The surface covered by this nanobody belongs to an HTH cro/C1-type domain-containing protein from Pedobacter. It includes a loop bearing a glutamate and a histidine, parts of nearby helices, and loops that expose aspartates, so it offers both negative charges to pair with and rings to lie against.

Target sequence: MSKNKILTELSPEEIANAYVLPTSLTNDEQKSANQELASARSKRRNEMSDGKRLYNSLMLLKARLEDYVNSSIYKADFTFGYFLQEYLQLQNKKQKEFAKEINVNASVLNQYIHEHRVPNENIFIRFEIHSGEHIKAVDLLRLVDKEKEYQISHDLDLRKREAQNVSKKLEFAF

Starting nanobody: DVQLQESGGGLVQAGGSLRLSCAASGSISSFNVMGWWRQAPGKEREFVARIGPGRSPKLADSVKGRFTISIDSAENTLALQMNRLKPEDTAVYYCFARRLGSYWGQGTQVTVSS

Here is the predicted structure of the unmutated complex.
């Protein structure tokens, strides 16, 4: 028997008492509704706050990348893997999830993050697109090139080996 | 043309310790990063730890507090100190290094018995 059938069989006084009963149930219902409203307001505030935190975190990461690649300073810890890991962490995103989103093999992405492998331009472009064009592919290229420049300038073993292939040094008479 | 040679693997009881070493051709300070990956039977190769000149060590969460990675510049070796070993640490451990190119060692077996 549905509750609607019971209500249609009620006398006007019983309906009025049910309406007054909502005052007592309204006290419990008001407390529950107030808790639901507080929860909904807290959820909306958290969602707006989460979106603002994400944007701010992304802008901080973007600025850190730009400041670094535009500087003349080399920081060994500022690798592609570092910036990729930071990019995932600010989103609370797992590596496998991101790998699917940019169509990259998960084990290859793991090698980028842990610095066994360095990507090329197709991954830089996918990263830029994924970031909503906030993280620029050219800055990721400059990041990787900054490491190469440092290695060329500071790898004494490489310099020693290649010196064996140079039989004559240019000389100047001033 | 870098050659990497691991050593120090073996059989150890759970709770025990092992020290892995990796010798590199050429100066270890020339690499941007060196480290260790491992592969258990039937699983994908997974990151363990990495380090490099002027860099703080990074370790996988599963080994933090138990493993320590270090470079010995005088011996020109990379080391992985593994303490409080668990059966799930059983794997082939691979040394890796990167500068302009990327290189793997051939691996050393670590077996942890319960």
């Amino acid at each position: 028997m549905s509750k609607n059938k019971i209500l249609t069989e009620l006398s006007p006084e019983e309906i009025a008492n049910a309406y007054v009963l909502p005052t007592s149930l309204t006290n419990d219902e008001q407390k529950s509704a107030n808790q639901e409203l507080a929860s909904a307001r807290s959820k909306r505030r958290n969602e707006m706050s989460d979106g603002k935190r994400l944007y701010n975190s992304l802008m901080l990461l973007k600025a850190r990348l730009e400041d670094y690649v535009n500087s003349s300073i080399y920081k060994a810890d500022f690798t592609f893997g570092y910036f990729l890991q930071e990019y995932l962490q600010l989103q609370n995103k797992k590596q496998k999830e991101f790998a699917k989103e940019i169509n990259v093999n998960a084990s290859v992405l793991n090698q980028y993050i842990h610095e066994h492998r360095v990507p090329n331009e197709n991954i830089f472009i996918r990263f830029e697109i994924h970031s909503g064009e906030h993280i620029k592919a050219v800055d990721l290229l400059r990041l990787v090139d900054k490491e190469k420049e440092y290695q060329i300038s500071h790898d004494l073993d490489l310099r020693k080996r290649e010196a064996q292939n140079v039989s004559k040094k240019l000389e100047f008479a001033f | 043309d870098v050659q990497l040679q691991e050593s120090g693997g073996g059989l150890v009881q759970a709770g025990g310790s092992l020290r892995l070493s990796c010798a590199a051709s050429g100066s270890i300070s020339s690499f941007n990063v060196m480290g260790w990956w491992r592969q258990a039977p039937g699983k994908e190769r997974e990151f363990v730890a990495r380090i490099g000149p002027g860099r703080s060590p990074k370790l996988a969460d599963s080994v933090k507090g138990r493993f320590t990675i270090s470079i010995d510049s005088a011996e020109n070796t990379l080391a992985l100190q593994m303490n409080r070993l668990k059966p799930e640490d059983t794997a082939v451990y691979y040394c890796f290094a990167r500068r302009l190119g990327s290189y793997w060692g051939q691996g050393t077996q670590v077996t942890v018995s319960s």

All structures and effects on binding described here are computed predictions, not laboratory measurements. Residues are numbered sequentially along each chain, without an antibody scheme. Each mutant is made from, and compared with, the working design, meaning the best binder so far.

The binder is altered by p.Gly54Gln + p.Tyr103Trp, and its predicted grip is greatly loosened. In CDR2, Gly54 only grazes target Asp77, whereas glutamine hydrogen-bonds to target Tyr150. CDR3 position 103 stays marginal. New polar contacts form elsewhere, but binder Ser27 and Asn32 lose hydrogen bonds to target Asp157 and Tyr74, respectively. Neither mutation can be blamed alone.

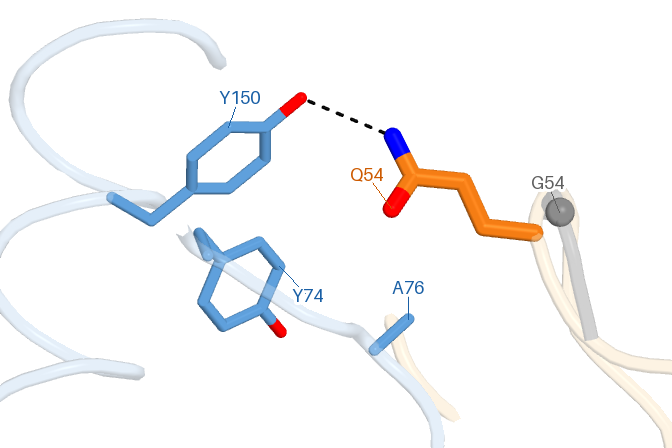
The p.Gly54Gln site, with the old residue in gray, the new in orange, and target Tyr74, Ala76 and Tyr150 in blue. These views use one predicted model apiece and draw its polar contacts as dashes; the description keeps to bonds found in a majority of the models.

Within CDR2, p.Ser56Pro strongly disfavors modelled binding. Serine and proline alike just brush target Asp77, yet binder Arg55 stops packing against that aspartate, Val33 leaves target Glu115, and Asn32 loses its bond to target Tyr74. Proline restricts the backbone and may displace its neighbors.

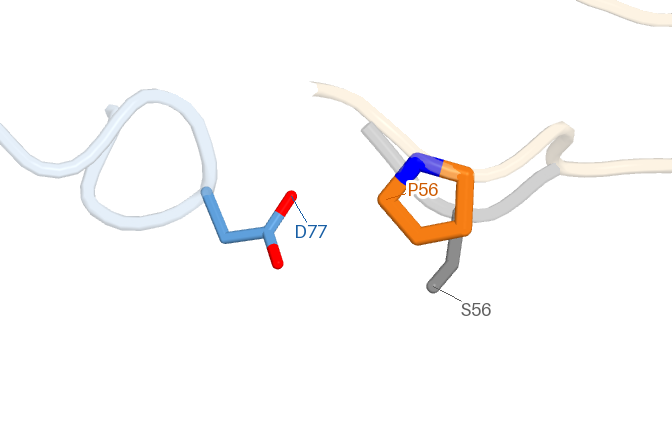
The p.Ser56Pro site beside target Asp77.

Against the working design, p.Pro53Tyr is predicted to be weaker. This CDR2 position skims target Ala76 before and after, so the aromatic ring adds little contact. Binder Arg98 gains a salt bridge to target Glu115 and Asn32 loses its bond to target Tyr74, an exchange that does not clearly explain the decline.

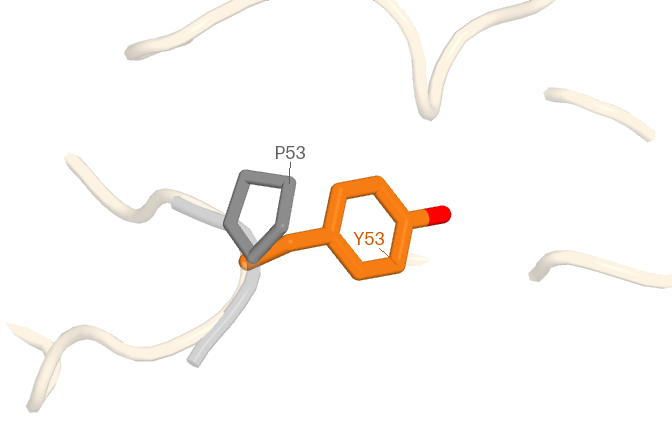
The p.Pro53Tyr site, with no target residue near enough to draw.

The mutation p.Arg55Tyr appears highly detrimental to predicted binding. In CDR2, Arg55 forms salt bridges with target Asp77 and Glu115 and hydrogen-bonds to the backbone of target Ala76. The mutant cannot be placed reliably on the target, plausibly because neutral tyrosine cannot replace a positive charge between two carboxylates.

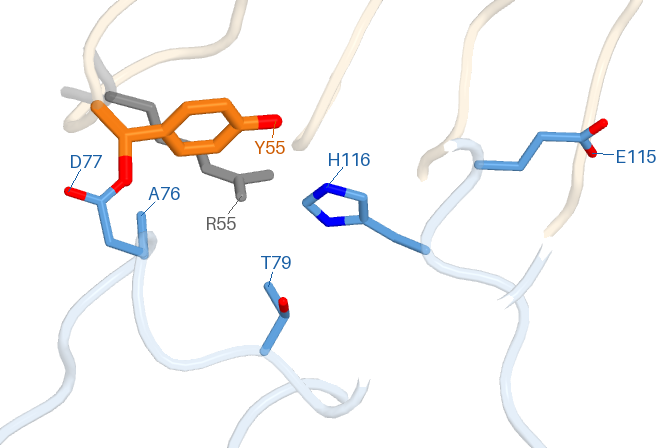
The p.Arg55Tyr site with target Ala76, Asp77 and Glu115.

With p.Ser56Arg + p.Arg98Met, the binder's computed hold is much loosened. Ser56 is peripheral, but Arg98 in CDR3 lies against target Glu115, His116 and Val118, bonds to the Glu115 backbone and pairs with target Glu147. No dependable binding geometry emerges for the mutant. Methionine's lack of charge is a likely cause, though the mutations are not separated.

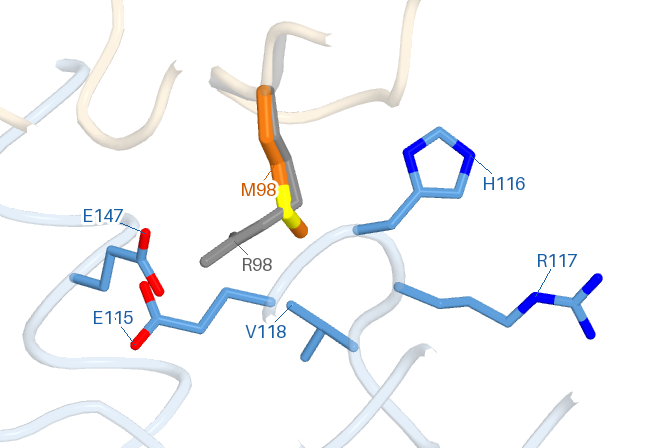
The p.Arg98Met site, laid onto the earlier design's pose, with target Glu115, His116, Val118 and Glu147.

In CDR1, p.Ser30Thr + p.Phe31Gly heavily disfavors predicted binding. Both positions make only glancing contact before and after, but nearby Asn32 loses its hydrogen bonds to target Tyr74 and Glu147. Exchanging a bulky ring for flexible glycine, adding a branch at position 30, or both, may unsettle the loop.

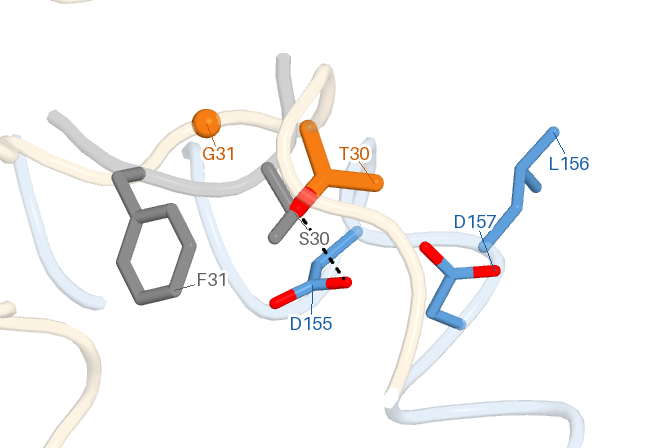
The p.Ser30Thr + p.Phe31Gly sites with target Asp155, Leu156 and Asp157.

Compared with the working design, p.Tyr103His is computed to be about equivalent, and it is not retained. Either ring scarcely reaches target His116, which fits the neutral result. Binder Asn32 loses its bond to target Tyr74 here too, so that loss alone is unlikely to explain the earlier declines.

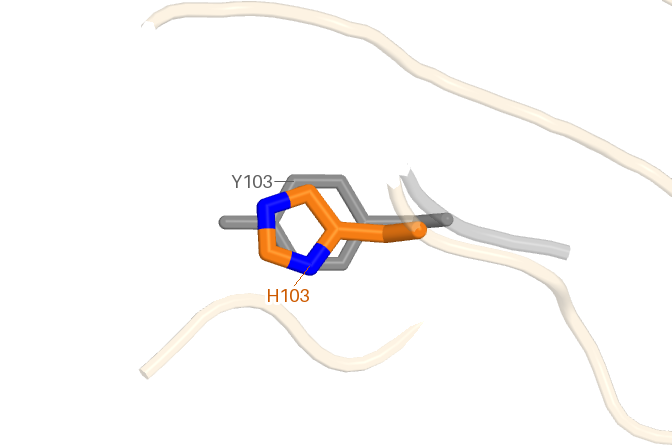
The p.Tyr103His site, with no target residue within drawing range.

The pair p.Arg98Lys + p.Ser102Leu appears severely detrimental to modelled binding. In the working design, these CDR3 residues hydrogen-bond to the target backbone at Glu115 and His116, respectively; the mutant's placement is uncertain. Lysine keeps the charge but lacks arginine's flat array of hydrogen-bond donors, while leucine adds bulk and removes a hydroxyl. Either change could be responsible.

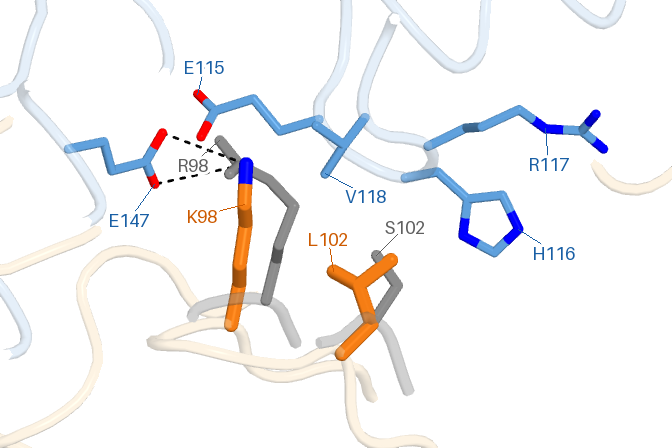
The p.Arg98Lys + p.Ser102Leu sites with target Glu115, His116 and Glu147.

When the binder receives p.Lys58Arg + p.Tyr103Phe, its expected grip slackens sharply. Position 58 in CDR2 trades faint contact with target Ile113 and His114 for a hydrogen bond to target Gln85, and Phe103 has no lasting partner. Among other shifts, binder Arg55 loses its salt bridge to target Asp77 and gains one to Glu147, which may be a poor exchange.

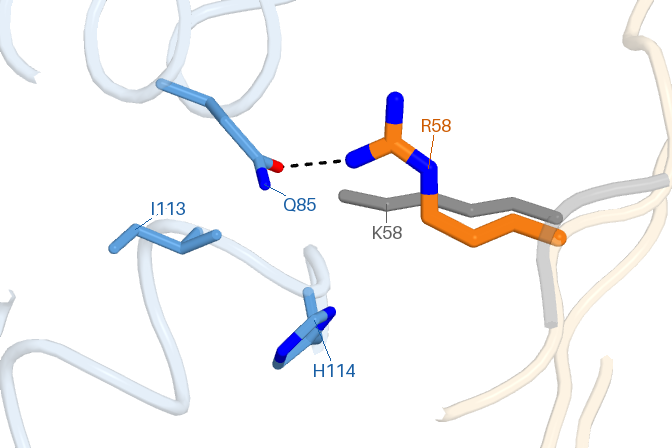
The p.Lys58Arg site with target Gln85, Ile113 and His114.

Within CDR1, p.Ser30Asn + p.Val33Thr favors predicted binding, and this mutant becomes the working design. Where serine hardly reaches target Asp155 and Asp157, asparagine hydrogen-bonds to both. Threonine preserves valine's packing against target Glu115 and adds a hydrogen bond to it. Both mutations put donors within reach of acidic residues, a plausible source of the gain, though their shares are unknown.

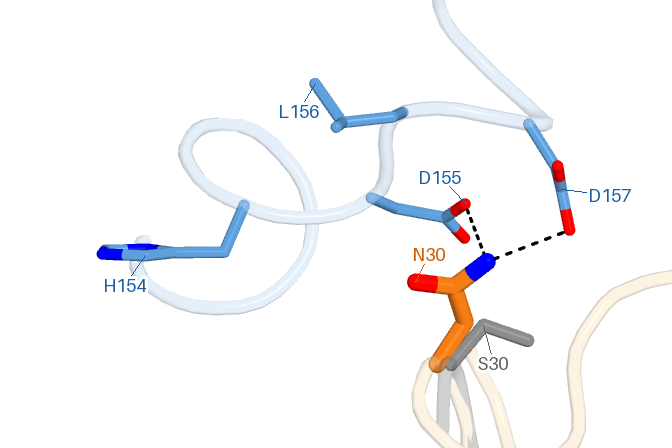
The p.Ser30Asn site with target His154, Asp155, Leu156 and Asp157.

Relative to this working design, p.Met34Val + p.Arg99Gly is predicted to be stronger, and both mutations are kept. Position 34 in CDR1 has no persistent target contact in either form. In CDR3, Arg99 pairs with target Asp155 but also sits near the positive target Arg161; glycine gives up both encounters and just brushes target Glu147 and Gln151. Binder Arg98 and Leu100 gain packing against target His116 and Ile152, respectively. Relieved repulsion, a more pliable loop or an internal effect of Val34 could each contribute.

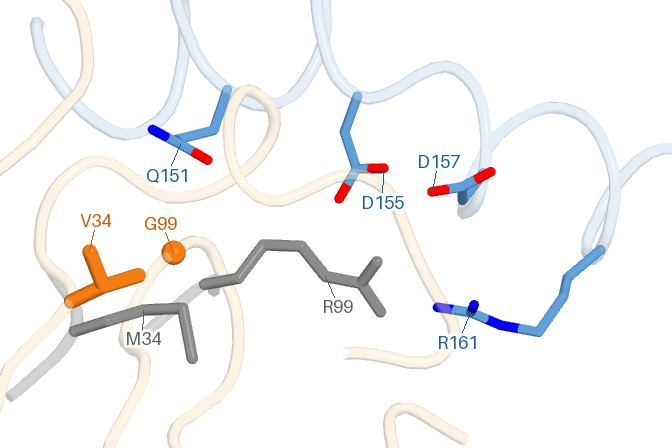
The p.Met34Val + p.Arg99Gly sites with target Gln151, Asp155 and Arg161.

The mutation p.Phe96Thr appears beneficial to computed binding and is carried forward. Both side chains at this CDR3 position rest against target His116, so that contact needs no aromatic ring. Binder Asn32 gains a hydrogen bond to the backbone of target Ala76, suggesting that the smaller residue lets the surfaces settle together.

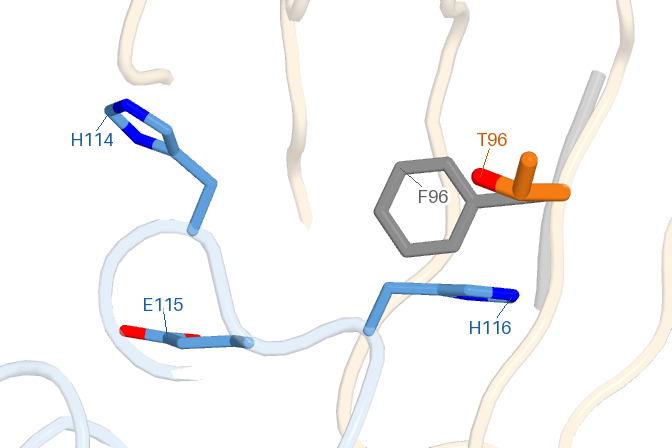
The p.Phe96Thr site with target His114, Glu115 and His116.

The binder is altered by p.Asn32Val + p.Arg55Glu, and its modelled grip is loosened. Valine lies against target Glu147 and Gln151 but forfeits asparagine's hydrogen bonds to target Tyr74 and Ala76. Glutamate replaces the salt bridges of binder Arg55 with a negative charge beside target Asp77. Lost bonds and repulsion may both matter.

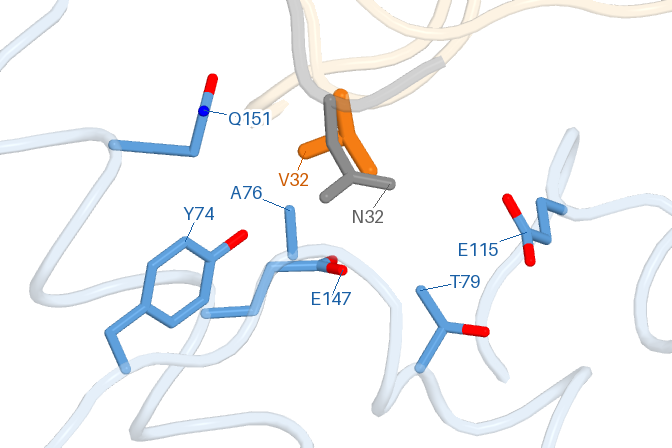
The p.Asn32Val site with target Tyr74, Ala76, Glu147 and Gln151.

In CDR2, p.Arg55Ala strongly disfavors predicted binding. Alanine only grazes target Ala76 and Asp77, and the salt bridges to target Asp77 and Glu115 vanish. Binder Asn30 and Asn32 also lose bonds to target Asp155 and Ala76, respectively. Together with the tyrosine and glutamate mutants, this suggests that the site needs arginine's reach and charge. The contacts do not establish why the double mutant with glutamate suffers less.

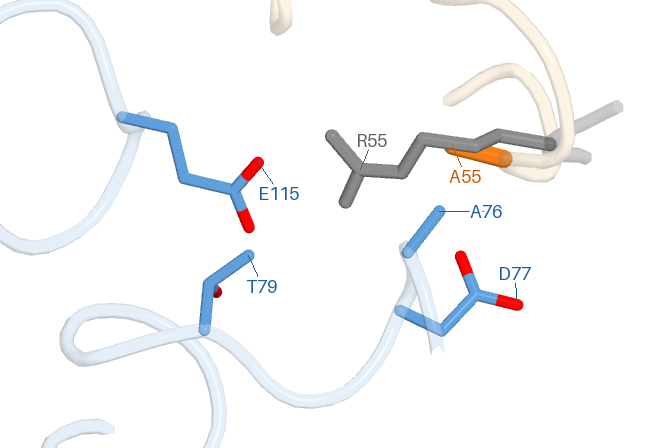
The p.Arg55Ala site with target Ala76, Asp77, Thr79 and Glu115.

Set against the working design, p.Leu100Glu is computed to be weaker. In CDR3, leucine lies along target Lys148 and Gln151, whereas glutamate finds no stable partner despite the lysine's opposite charge. Polar contacts appear elsewhere, but binder Ser27, Asn30 and Asn32 lose hydrogen bonds. This patch probably presents the hydrocarbon parts of its side chains, which suit a nonpolar neighbor.

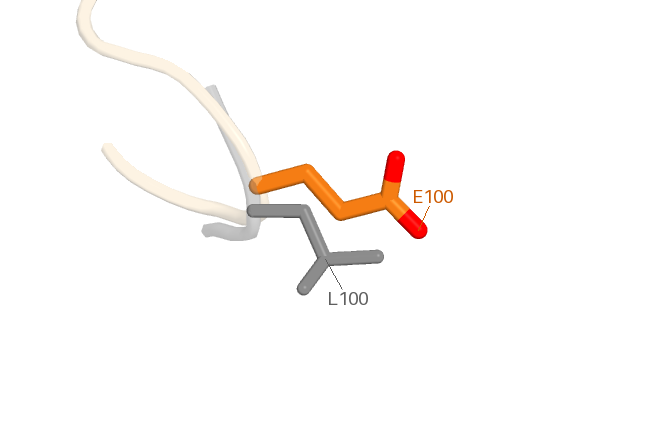
The p.Leu100Glu site, with the old binder laid onto the new pose and no target residue close enough to draw.

The best design overall carries p.Ser30Asn + p.Val33Thr + p.Met34Val + p.Phe96Thr + p.Arg99Gly. It is predicted to bind far better than the starting nanobody, with a confidently modelled interface.

Final sequence: DVQLQESGGGLVQAGGSLRLSCAASGSISNFNTVGWWRQAPGKEREFVARIGPGRSPKLADSVKGRFTISIDSAENTLALQMNRLKPEDTAVYYCTARGLGSYWGQGTQVTVSS

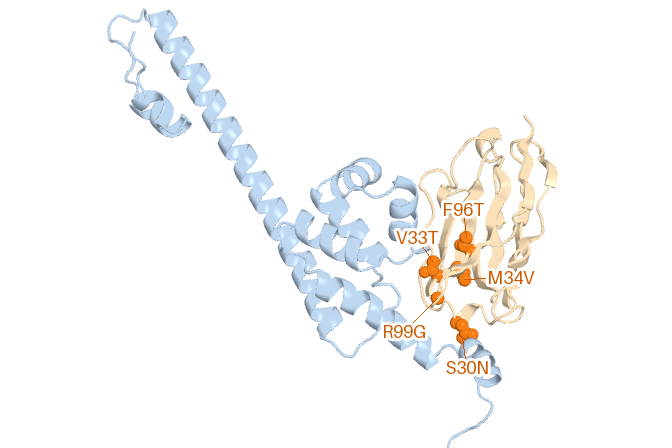
The final complex, with the target in pale blue, the binder in pale orange and the mutated side chains as orange spheres.

The predictions favor a binder that meets this target's acidic residues with well-placed positive charges and hydrogen-bond donors. Binder Arg55 spans target Asp77 and Glu115, Arg50 also pairs with target Glu115, and Arg98 pairs with target Glu147. Small polar side chains suit CDR1: Asn30 for target Asp155 and Asp157, Asn32 for target Tyr74 and Ala76, and Thr33 for target Glu115. Framework Trp37, Phe47 and Trp104, never varied here, supply aromatic packing around target His114 and His116. In CDR3, the favored choices are compact Thr96, nonpolar Leu100 and, in combination with Val34, Gly99.

The predictions argue against replacing binder Arg55 or Pro53, placing proline at 56, or making 100 acidic. On the less direct evidence of paired mutations, they also discourage replacing binder Arg98, stripping the ring from Phe31, or setting a positive charge beside target Arg161.